Designing a minibinder for a mycobacterial YbaB/EbfC protein

The target, a YbaB/EbfC DNA-binding family protein from Mycobacteriaceae: MTGLADRVVARIARQRDLLHSLNEHCDAIRVRATTRNRAVSVEVDAMGGLTDLTLGSAATQLSPNDLSELIVNIGQTAAKAALSRRDQLVAQFRAEFDQLRADPSDEPHGNPT

The starting binder, 81 residues long: EEEEEEEEEKKKKKRKKIIKKLQRSLDKILKILVSPFLKIEDDKGGGSAFEEALKILIKIVEDLLDVLKEAIEELEEEEEE

Folding the sequences together gives this model.
Amino acid sequence: MTGLADRVVARIARQRDLLHSLNEHCDAIRVRATTRNRAVSVEVDAMGGLTDLTLGSAATQLSPNDLSELIVNIGQTAAKAALSRRDQLVAQFRAEFDQLRADPSDEPHGNPT
Amino acid sequence: EEEEEEEEEKKKKKRKKIIKKLQRSLDKILKILVSPFLKIEDDKGGGSAFEEALKILIKIVEDLLDVLKEAIEELEEEEEE
């Protein structure tokens, strides 16, 4: 392989590696949200799927309706935070991916004017 | 003999041009492939559609890298002939 060919392959391989890294980091997202009195604690993944639910002793003081509303509200809070984390990872990926594609370090602009 | 060296230089220059053109074409293809994935993320916020699209994109990029390597090998084989 020539030096140019090696550099082209390496650049595309780095772009592939960024996609793998994004997938791994997104797949690892776990967000836990807990109510102030610790009656309810939930954990969600990147898809907003519930991966854990814990009820504290304060939960026994709530009516079934109040407990249900609290679980839904804290679950939505956790899901929103998980989505925000994913958005941060995608923004980091977008910046790095675009830099690899558009990096002009190979050829500085030779615009005479 | 001098003519032989000149032809080897011409072949090197031609190969370098082809590789740069492939690089530019692949950059455009990658931009086209990545843009819809990023738009899915912007519009909906996610779920399984995002994960599924990301895995498909990874597979496509791996296949493009393999095609690039094969194309470079073919260019090198032509030179050695």
């Amino acid at each position: 392989m020539t030096g140019l060919a090696d550099r082209v392959v390496a650049r595309i391989a780095r772009q592939r590696d960024l996609l793998h890294s994004l997938n791994e980091h997104c797949d690892a997202i776990r967000v836990r949200a807990t109510t102030r009195n610790r009656a309810v604690s939930v954990e969600v993944d990147a898809m907003g799927g519930l991966t854990d639910l814990t009820l504290g002793s304060a939960a026994t003081q709530l009516s079934p309706n109040d407990l249900s509303e609290l679980i839904v509200n804290i679950g939505q809070t956790a899901a929103k935070a998980a989505l925000s984390r994913r958005d941060q990872l995608v923004a980091q990926f977008r910046a790095e991916f675009d830099q690899l594609r558009a990096d002009p370090s190979d050829e500085p602009h030779g615009n005479p004017t | 003999e001098e003519e032989e060296e000149e032809e080897e230089e011409k072949k090197k220059k031609k190969r370098k041009k082809i590789i740069k053109k492939l690089q530019r074409s692949l950059d455009k293809i990658l931009k086209i492939l990545v843009s819809p994935f990023l738009k899915i993320e912007d519009d909906k916020g996610g779920g399984s559609a995002f994960e599924e699209a990301l895995k498909i994109l990874i597979k496509i990029v791996e296949d493009l890298l393999d095609v690039l390597k094969e194309a470079i090998e073919e260019l090198e084989e032509e030179e050695e002939e």

The site is mostly helical. It runs along the target's L4, V8, I12, L19 and L22 and takes in V90, F93 and F97, with charged residues such as R11, R16, D27, D87, R94 and R101 alongside. The binder meets it with two helices joined by a short loop.

All structures here are computed, so every effect on binding is a prediction rather than a measurement. Each trial makes its substitutions in the reference, the best design so far, and is compared with it.

Trial 1. In the binder, L30 on helix 1 grazes target I12 and Q15, while I58 on helix 2 rests against target L19, H20 and N23. Would you say L30→H + I58→L pushes affinity up or down? Prediction: Down. The variant cannot be placed reliably on the target. A polar histidine may be unwelcome beside I12, or leucine may fit less well than isoleucine; this trial cannot separate the two.

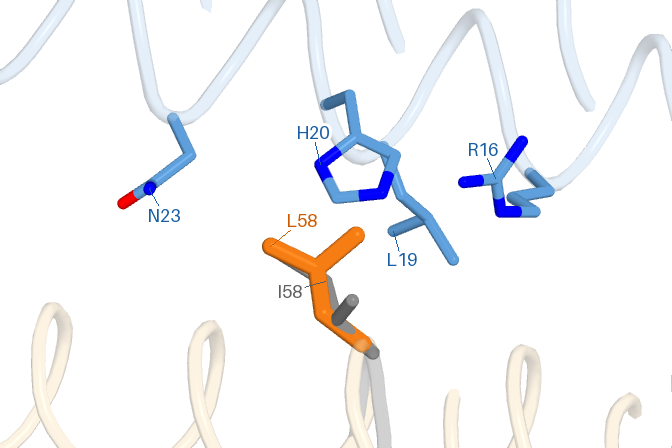
I58→L near target R16, L19, H20 and N23, with the old side chain gray, the new one orange and target residues blue. The close-ups each come from a single predicted structure, whose polar contacts are dashed; the discussion ignores those that don't recur across predictions.

Trial 2. Binder Q23, on helix 1, lies against target V8. Does Q23→E make a worse binder than the reference? Prediction: No, it binds better. Glutamate keeps the V8 contact and forms a salt bridge with target R11. The two side chains are nearly the same shape, so the new charge probably explains the gain. The reference now carries E23.

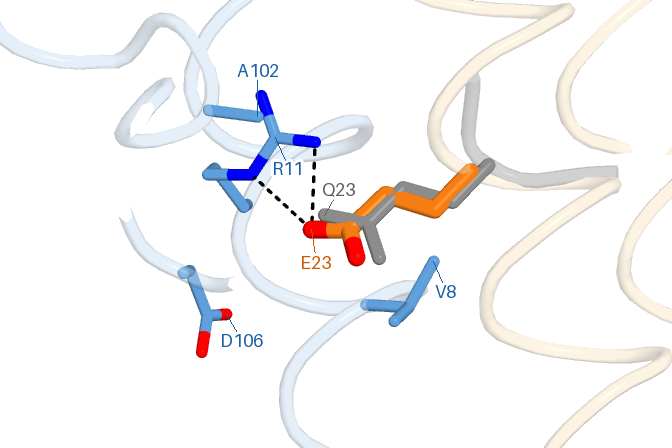
Q23→E with target V8, R11, A102 and D106.

Trial 3. Binder K20 leans on target L4, and binder I58 on target L19, H20 and N23. Hypothetically, would K20→A + I58→A make binding worse or better? Prediction: Much worse. No dependable binding arrangement emerges. Alanine is probably too short to replace the lost nonpolar surface, though either position could be responsible.

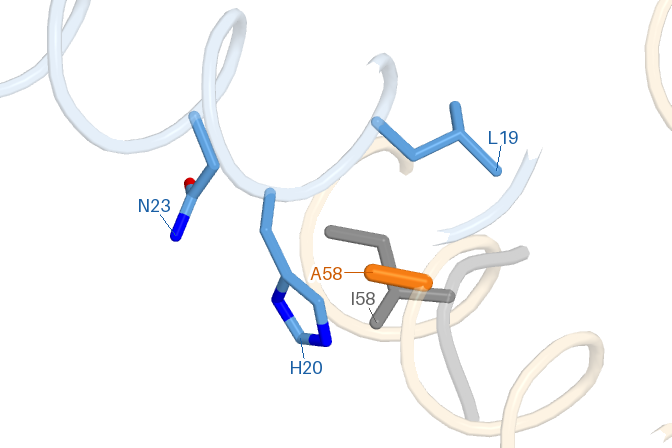
I58→A beside target L19, H20 and N23.

Trial 4. Binder K13 has no lasting contact with the target, while binder L68, on helix 2, meets target V8 and V9. Which way does K13→R + L68→I move affinity? Prediction: Down. The arginine just reaches target M1, while the isoleucine loses V8 and only brushes V9. Isoleucine branches closer to the backbone and may lack leucine's reach, although the arginine could also contribute.

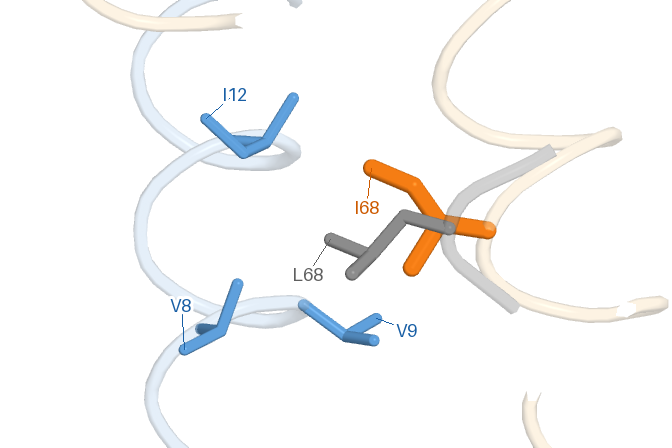
L68→I near target V8, V9 and I12.

Trial 5. Binder E23 touches target V8 and pairs with R11; binder E51, on helix 2, touches target M47 and sits near the like charge of target D27. Is the binder worse after E23→I + E51→Q? Prediction: Yes, far worse. Its position on the target becomes uncertain. Isoleucine cannot make the R11 salt bridge, a plausible cost, but the glutamine's share is unknown.

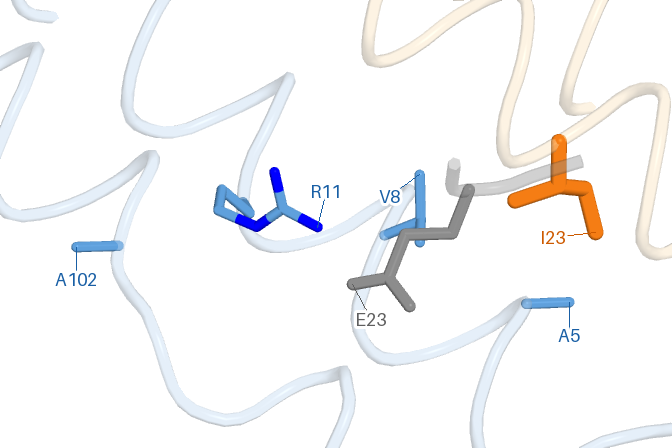
E23→I with target A5, V8, R11 and A102.

Trial 6. Binder K13 holds nothing on the target, and binder I58 meets target L19, H20 and N23. Would K13→W + I58→L leave binding worse or better? Prediction: Worse. Tryptophan finds no steady partner, and leucine keeps L19 and H20 but loses N23. Binder E62 gives up its hydrogen bond to target H20, although binder K55 gains links to target N23 and D27. Both trials containing I58→L fall short, which suggests, without isolating it, that isoleucine's shape suits this spot.

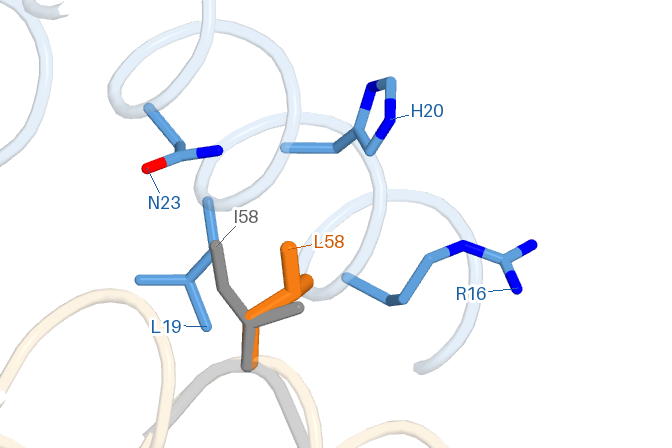
I58→L among target R16, L19, H20 and N23.

Trial 7. Binder K12 has no regular partner on the target, and binder K69, on helix 2, lies against target V9. Do you expect K12→E + K69→R to raise or lower affinity? Prediction: Neither, it seems. The glutamate hydrogen-bonds to the backbone of target M1, while the arginine leaves V9 and approaches the positive target R16. A gain and a loss may cancel, or both may be minor. The reference stays as it is.

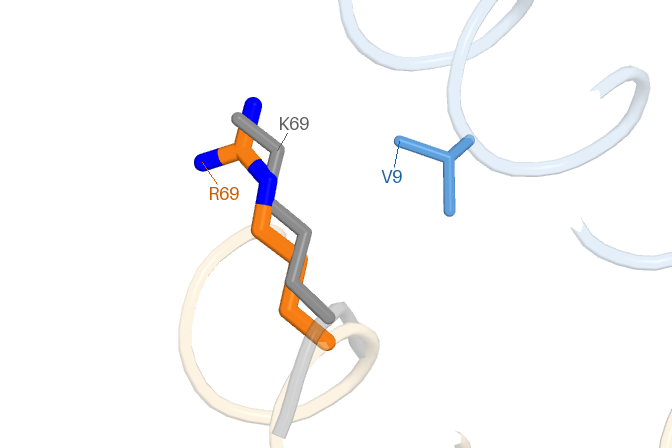
K69→R beside target V9.

Trial 8. Binder D27, on helix 1, forms a salt bridge with target R11. Does D27→N leave it a poorer binder than the reference? Prediction: Yes, it binds worse. Asparagine keeps no steady hold on the target. Since it preserves aspartate's size while removing the charge, the result points to a need for negative charge near R11.

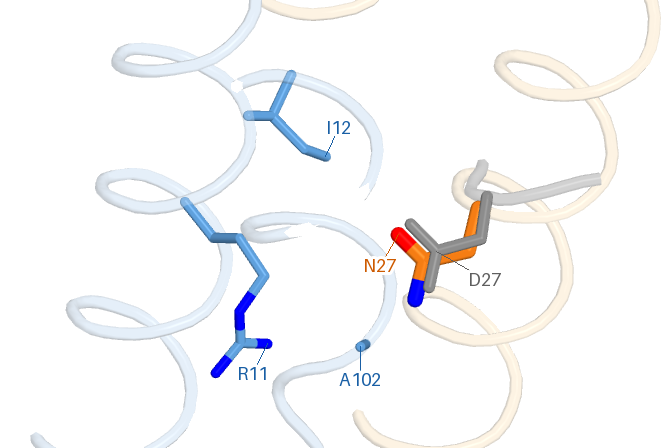
D27→N with target R11, I12 and A102.

Trial 9. Binder L30 lightly touches target I12, Q15 and F97, and binder L57, on helix 2, rests on target L19. Suppose we make L30→R + L57→Q: is binding worse or better? Prediction: Much worse. The complex has no reliable arrangement. Both substitutions bring long polar side chains into largely hydrophobic surroundings, where shedding water is likely to be costly, and either could be the cause.

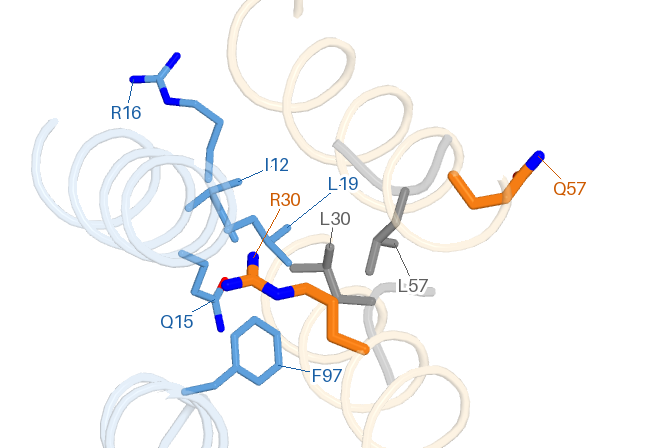
L30→R + L57→Q, laid onto the earlier design's pose, with target I12, Q15, R16, L19 and F97.

Trial 10. Binder L38, on helix 1, sits against target F93 and R94; binder L65, on helix 2, against target I12 and A13. Does L38→F + L65→F send affinity up or down? Prediction: Sharply down. The binder cannot be positioned with any certainty. Hydrophobic character is preserved, so the likelier problem is that a bulky, rigid ring does not fit at one or both positions.

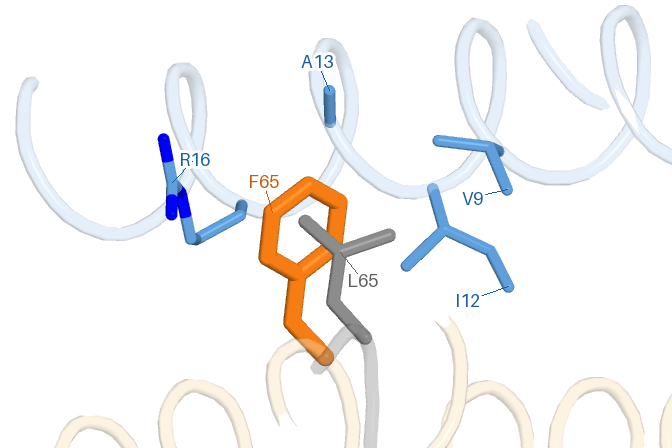
L65→F near target V9, I12, A13 and R16.

Trial 11. Binder E4, near the start of helix 1, makes no lasting target contact. Is the binder any worse with E4→T? Prediction: No, it binds about the same. Threonine also stays clear of the target, which probably explains the indifference, and the substitution is not kept.

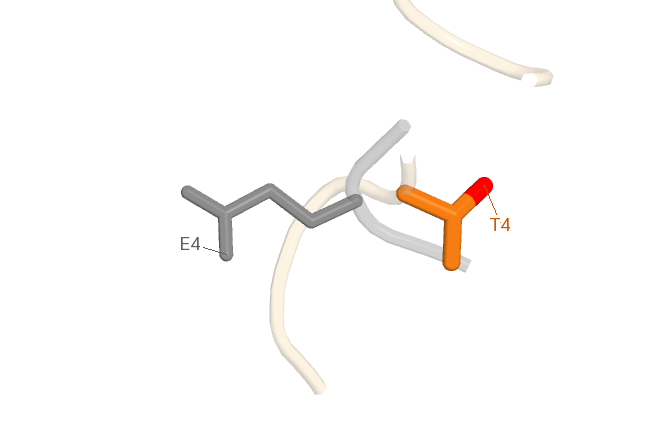
E4→T, with no target residue close enough to draw.

Trial 12. Binder E41, late in helix 1, touches target V90 and the like-charged D87; binder E51 touches target M47 near target D27, also negative. Hypothetically, would E41→A + E51→Y hurt binding or help it? Prediction: It helps. Alanine keeps V90, and its backbone hydrogen-bonds to target R86. Tyrosine spreads across target C26, A46 and M47. Relief of charge repulsion and the ring's broader contact may both contribute. The pair is carried into the reference.

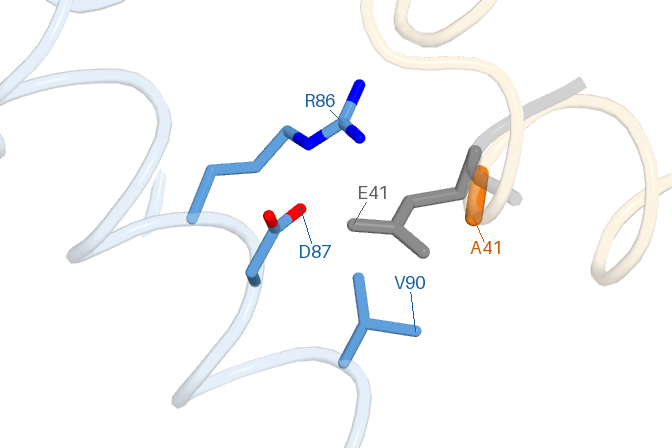
E41→A with target R86, D87 and V90.

Trial 13. Binder E23 touches target V8 and pairs with R11, while binder L68 meets target V8 and V9. What is your view of E23→M + L68→Y: affinity up or down? Prediction: Down. Methionine reaches target L4 and V8 but forfeits the salt bridge, and tyrosine has no steady target contact. New contacts elsewhere, including binder L26 with target I12, apparently do not make up for these losses.

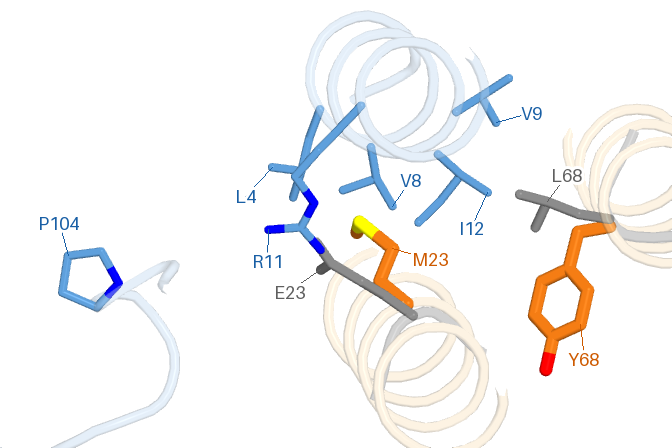
E23→M + L68→Y with target L4, V8, V9, R11, I12 and P104.

Trial 14. Binder F37, on helix 1, lies against target L22, and binder Y51 covers target C26, A46 and M47. Does F37→G + Y51→F bind worse than the reference? Prediction: Yes, far worse. Phenylalanine at 51 keeps the tyrosine's partners and adds target D27, but glycine loses L22, and nearby binder A41 lets go of target R86 and V90. The glycine is the likelier cause, since it removes a large hydrophobic group and tends to loosen helices, though it is not tested alone.

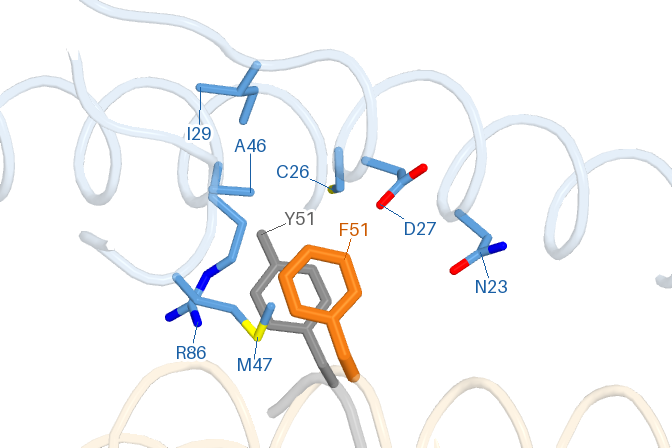
Y51→F with target N23, C26, D27, I29, A46, M47 and R86.

Trial 15. Binder K16, on helix 1, touches target M1 and L4, and binder K44, in the loop, grazes target L83. Would binding be worse or better with K16→R + K44→H? Prediction: Neither. Arginine keeps only L4, while histidine settles more closely on L83. These look like small exchanges at the edges of the site, and neither is kept.

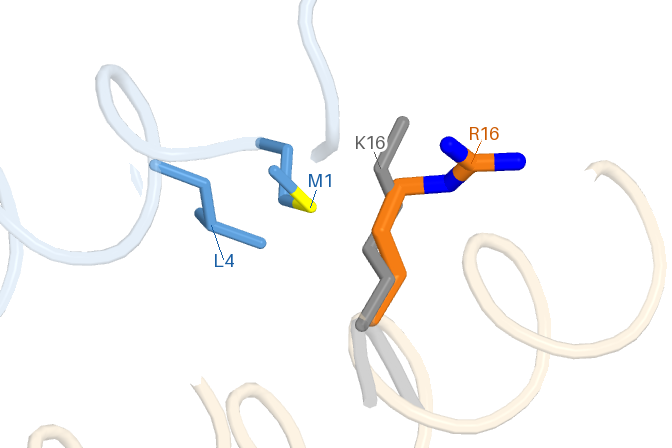
K16→R beside target M1 and L4.

Trial 16. Binder A41 touches target V90 and hydrogen-bonds through its backbone to R86; binder Y51 covers target C26, A46 and M47. In your opinion, does A41→I + Y51→R lift affinity or lower it? Prediction: It lowers it. Isoleucine keeps V90, but the backbone bond goes. Arginine keeps M47, hydrogen-bonds to target N23 and forms a salt bridge with target D27, yet leaves C26 and A46. The ring's coverage may be worth more than these polar links, or position 41 may prefer a small residue.

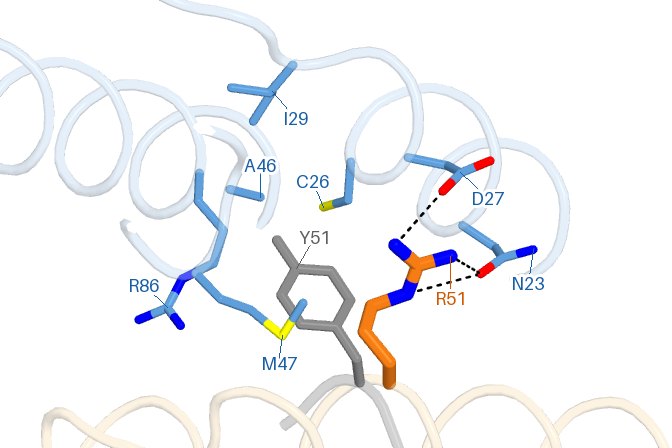
Y51→R with target N23, C26, D27, I29, A46, M47 and R86.

Trial 17. Binder K31, on helix 1, lies against target R101, positive beside positive. Is the binder worse off after K31→D? Prediction: No, it binds about the same. Aspartate turns the like-charge contact into a salt bridge, so the contacts do not explain the flat result. Perhaps R101, in a loop, is too mobile or exposed for the pairing to matter. The reference retains K31.

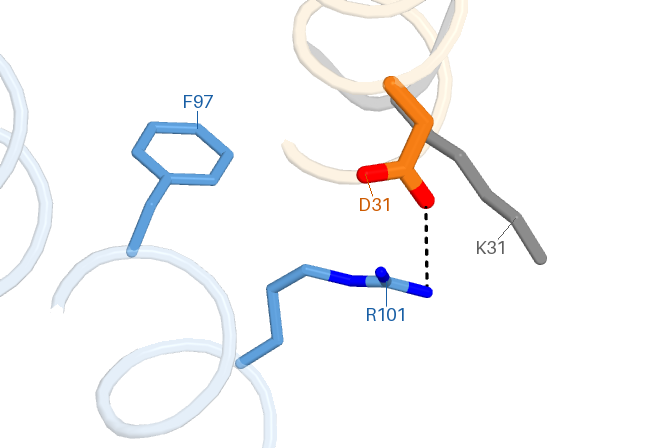
K31→D with target F97 and R101.

Trial 18. Binder D43, at the end of helix 1, only skims target R86. Hypothetically, would D43→K weaken or strengthen binding? Prediction: Neither. Lysine skims R86 too, and so faint a contact is probably insensitive to charge. The reference is unchanged.

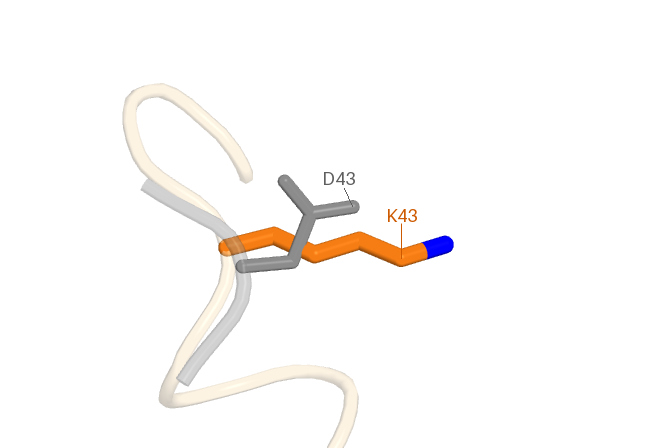
D43→K, with no target residue near enough to show.

Trial 19. Binder K16 touches target M1 and L4, and binder L57 rests on target L19. Would you say K16→N + L57→T pushes affinity up or down? Prediction: Up. Asparagine keeps L4 and threonine keeps L19. Around them, binder F37 gains target L19 and F93, and binder L30 closes on target I12, while a few contacts go, including binder A41's backbone bond to target R86. The smaller threonine may make room for the F37 ring, but neither substitution can be credited alone. Both enter the reference.

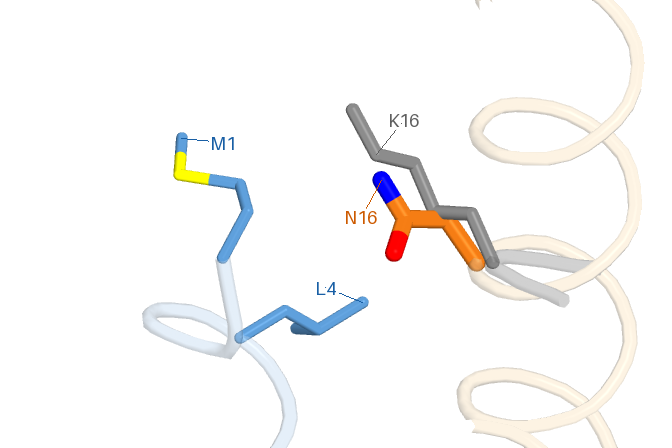
K16→N beside target M1 and L4.

The best design overall carries K16→N + Q23→E + E41→A + E51→Y + L57→T. It is predicted to bind far better than the starting binder, and its modelled interface is well defined.

Its sequence: EEEEEEEEEKKKKKRNKIIKKLERSLDKILKILVSPFLKIADDKGGGSAFYEALKITIKIVEDLLDVLKEAIEELEEEEEE

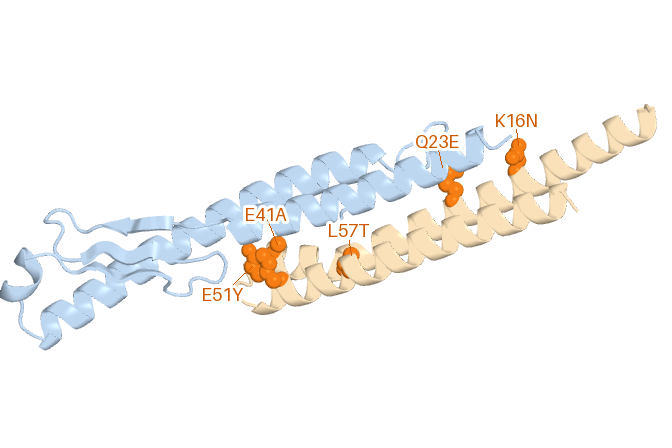
The final complex, with the target pale blue, the binder pale orange and the side chains that differ from the start as orange spheres.

What does this target want from a binder? The predictions favor negative charge at binder positions 23 and 27, facing target R11; each is supported by a single-substitution trial. Charge seems to matter little at binder 4, 31 and 43, so a new salt bridge is no guarantee of a gain.

The remaining preferences come from paired substitutions and are less certain. The predictions favor a closely fitted hydrophobic face: binder L30 and L65 by target I12, L68 by V9, I58 by L19 and H20, F37 by L19, L22 and F93, and L38 by F93 and R94. They also favor a small uncharged residue at binder 41 against target V90, tyrosine at 51 over target C26, A46 and M47, and compact threonine at 57 together with asparagine at 16.

They argue against removing the acids near target R11, placing acids beside target D27 and D87, putting histidine or arginine at binder 30, trimming binder 37 or 58 to glycine or alanine, and introducing aromatic rings at binder 38, 65 or 68.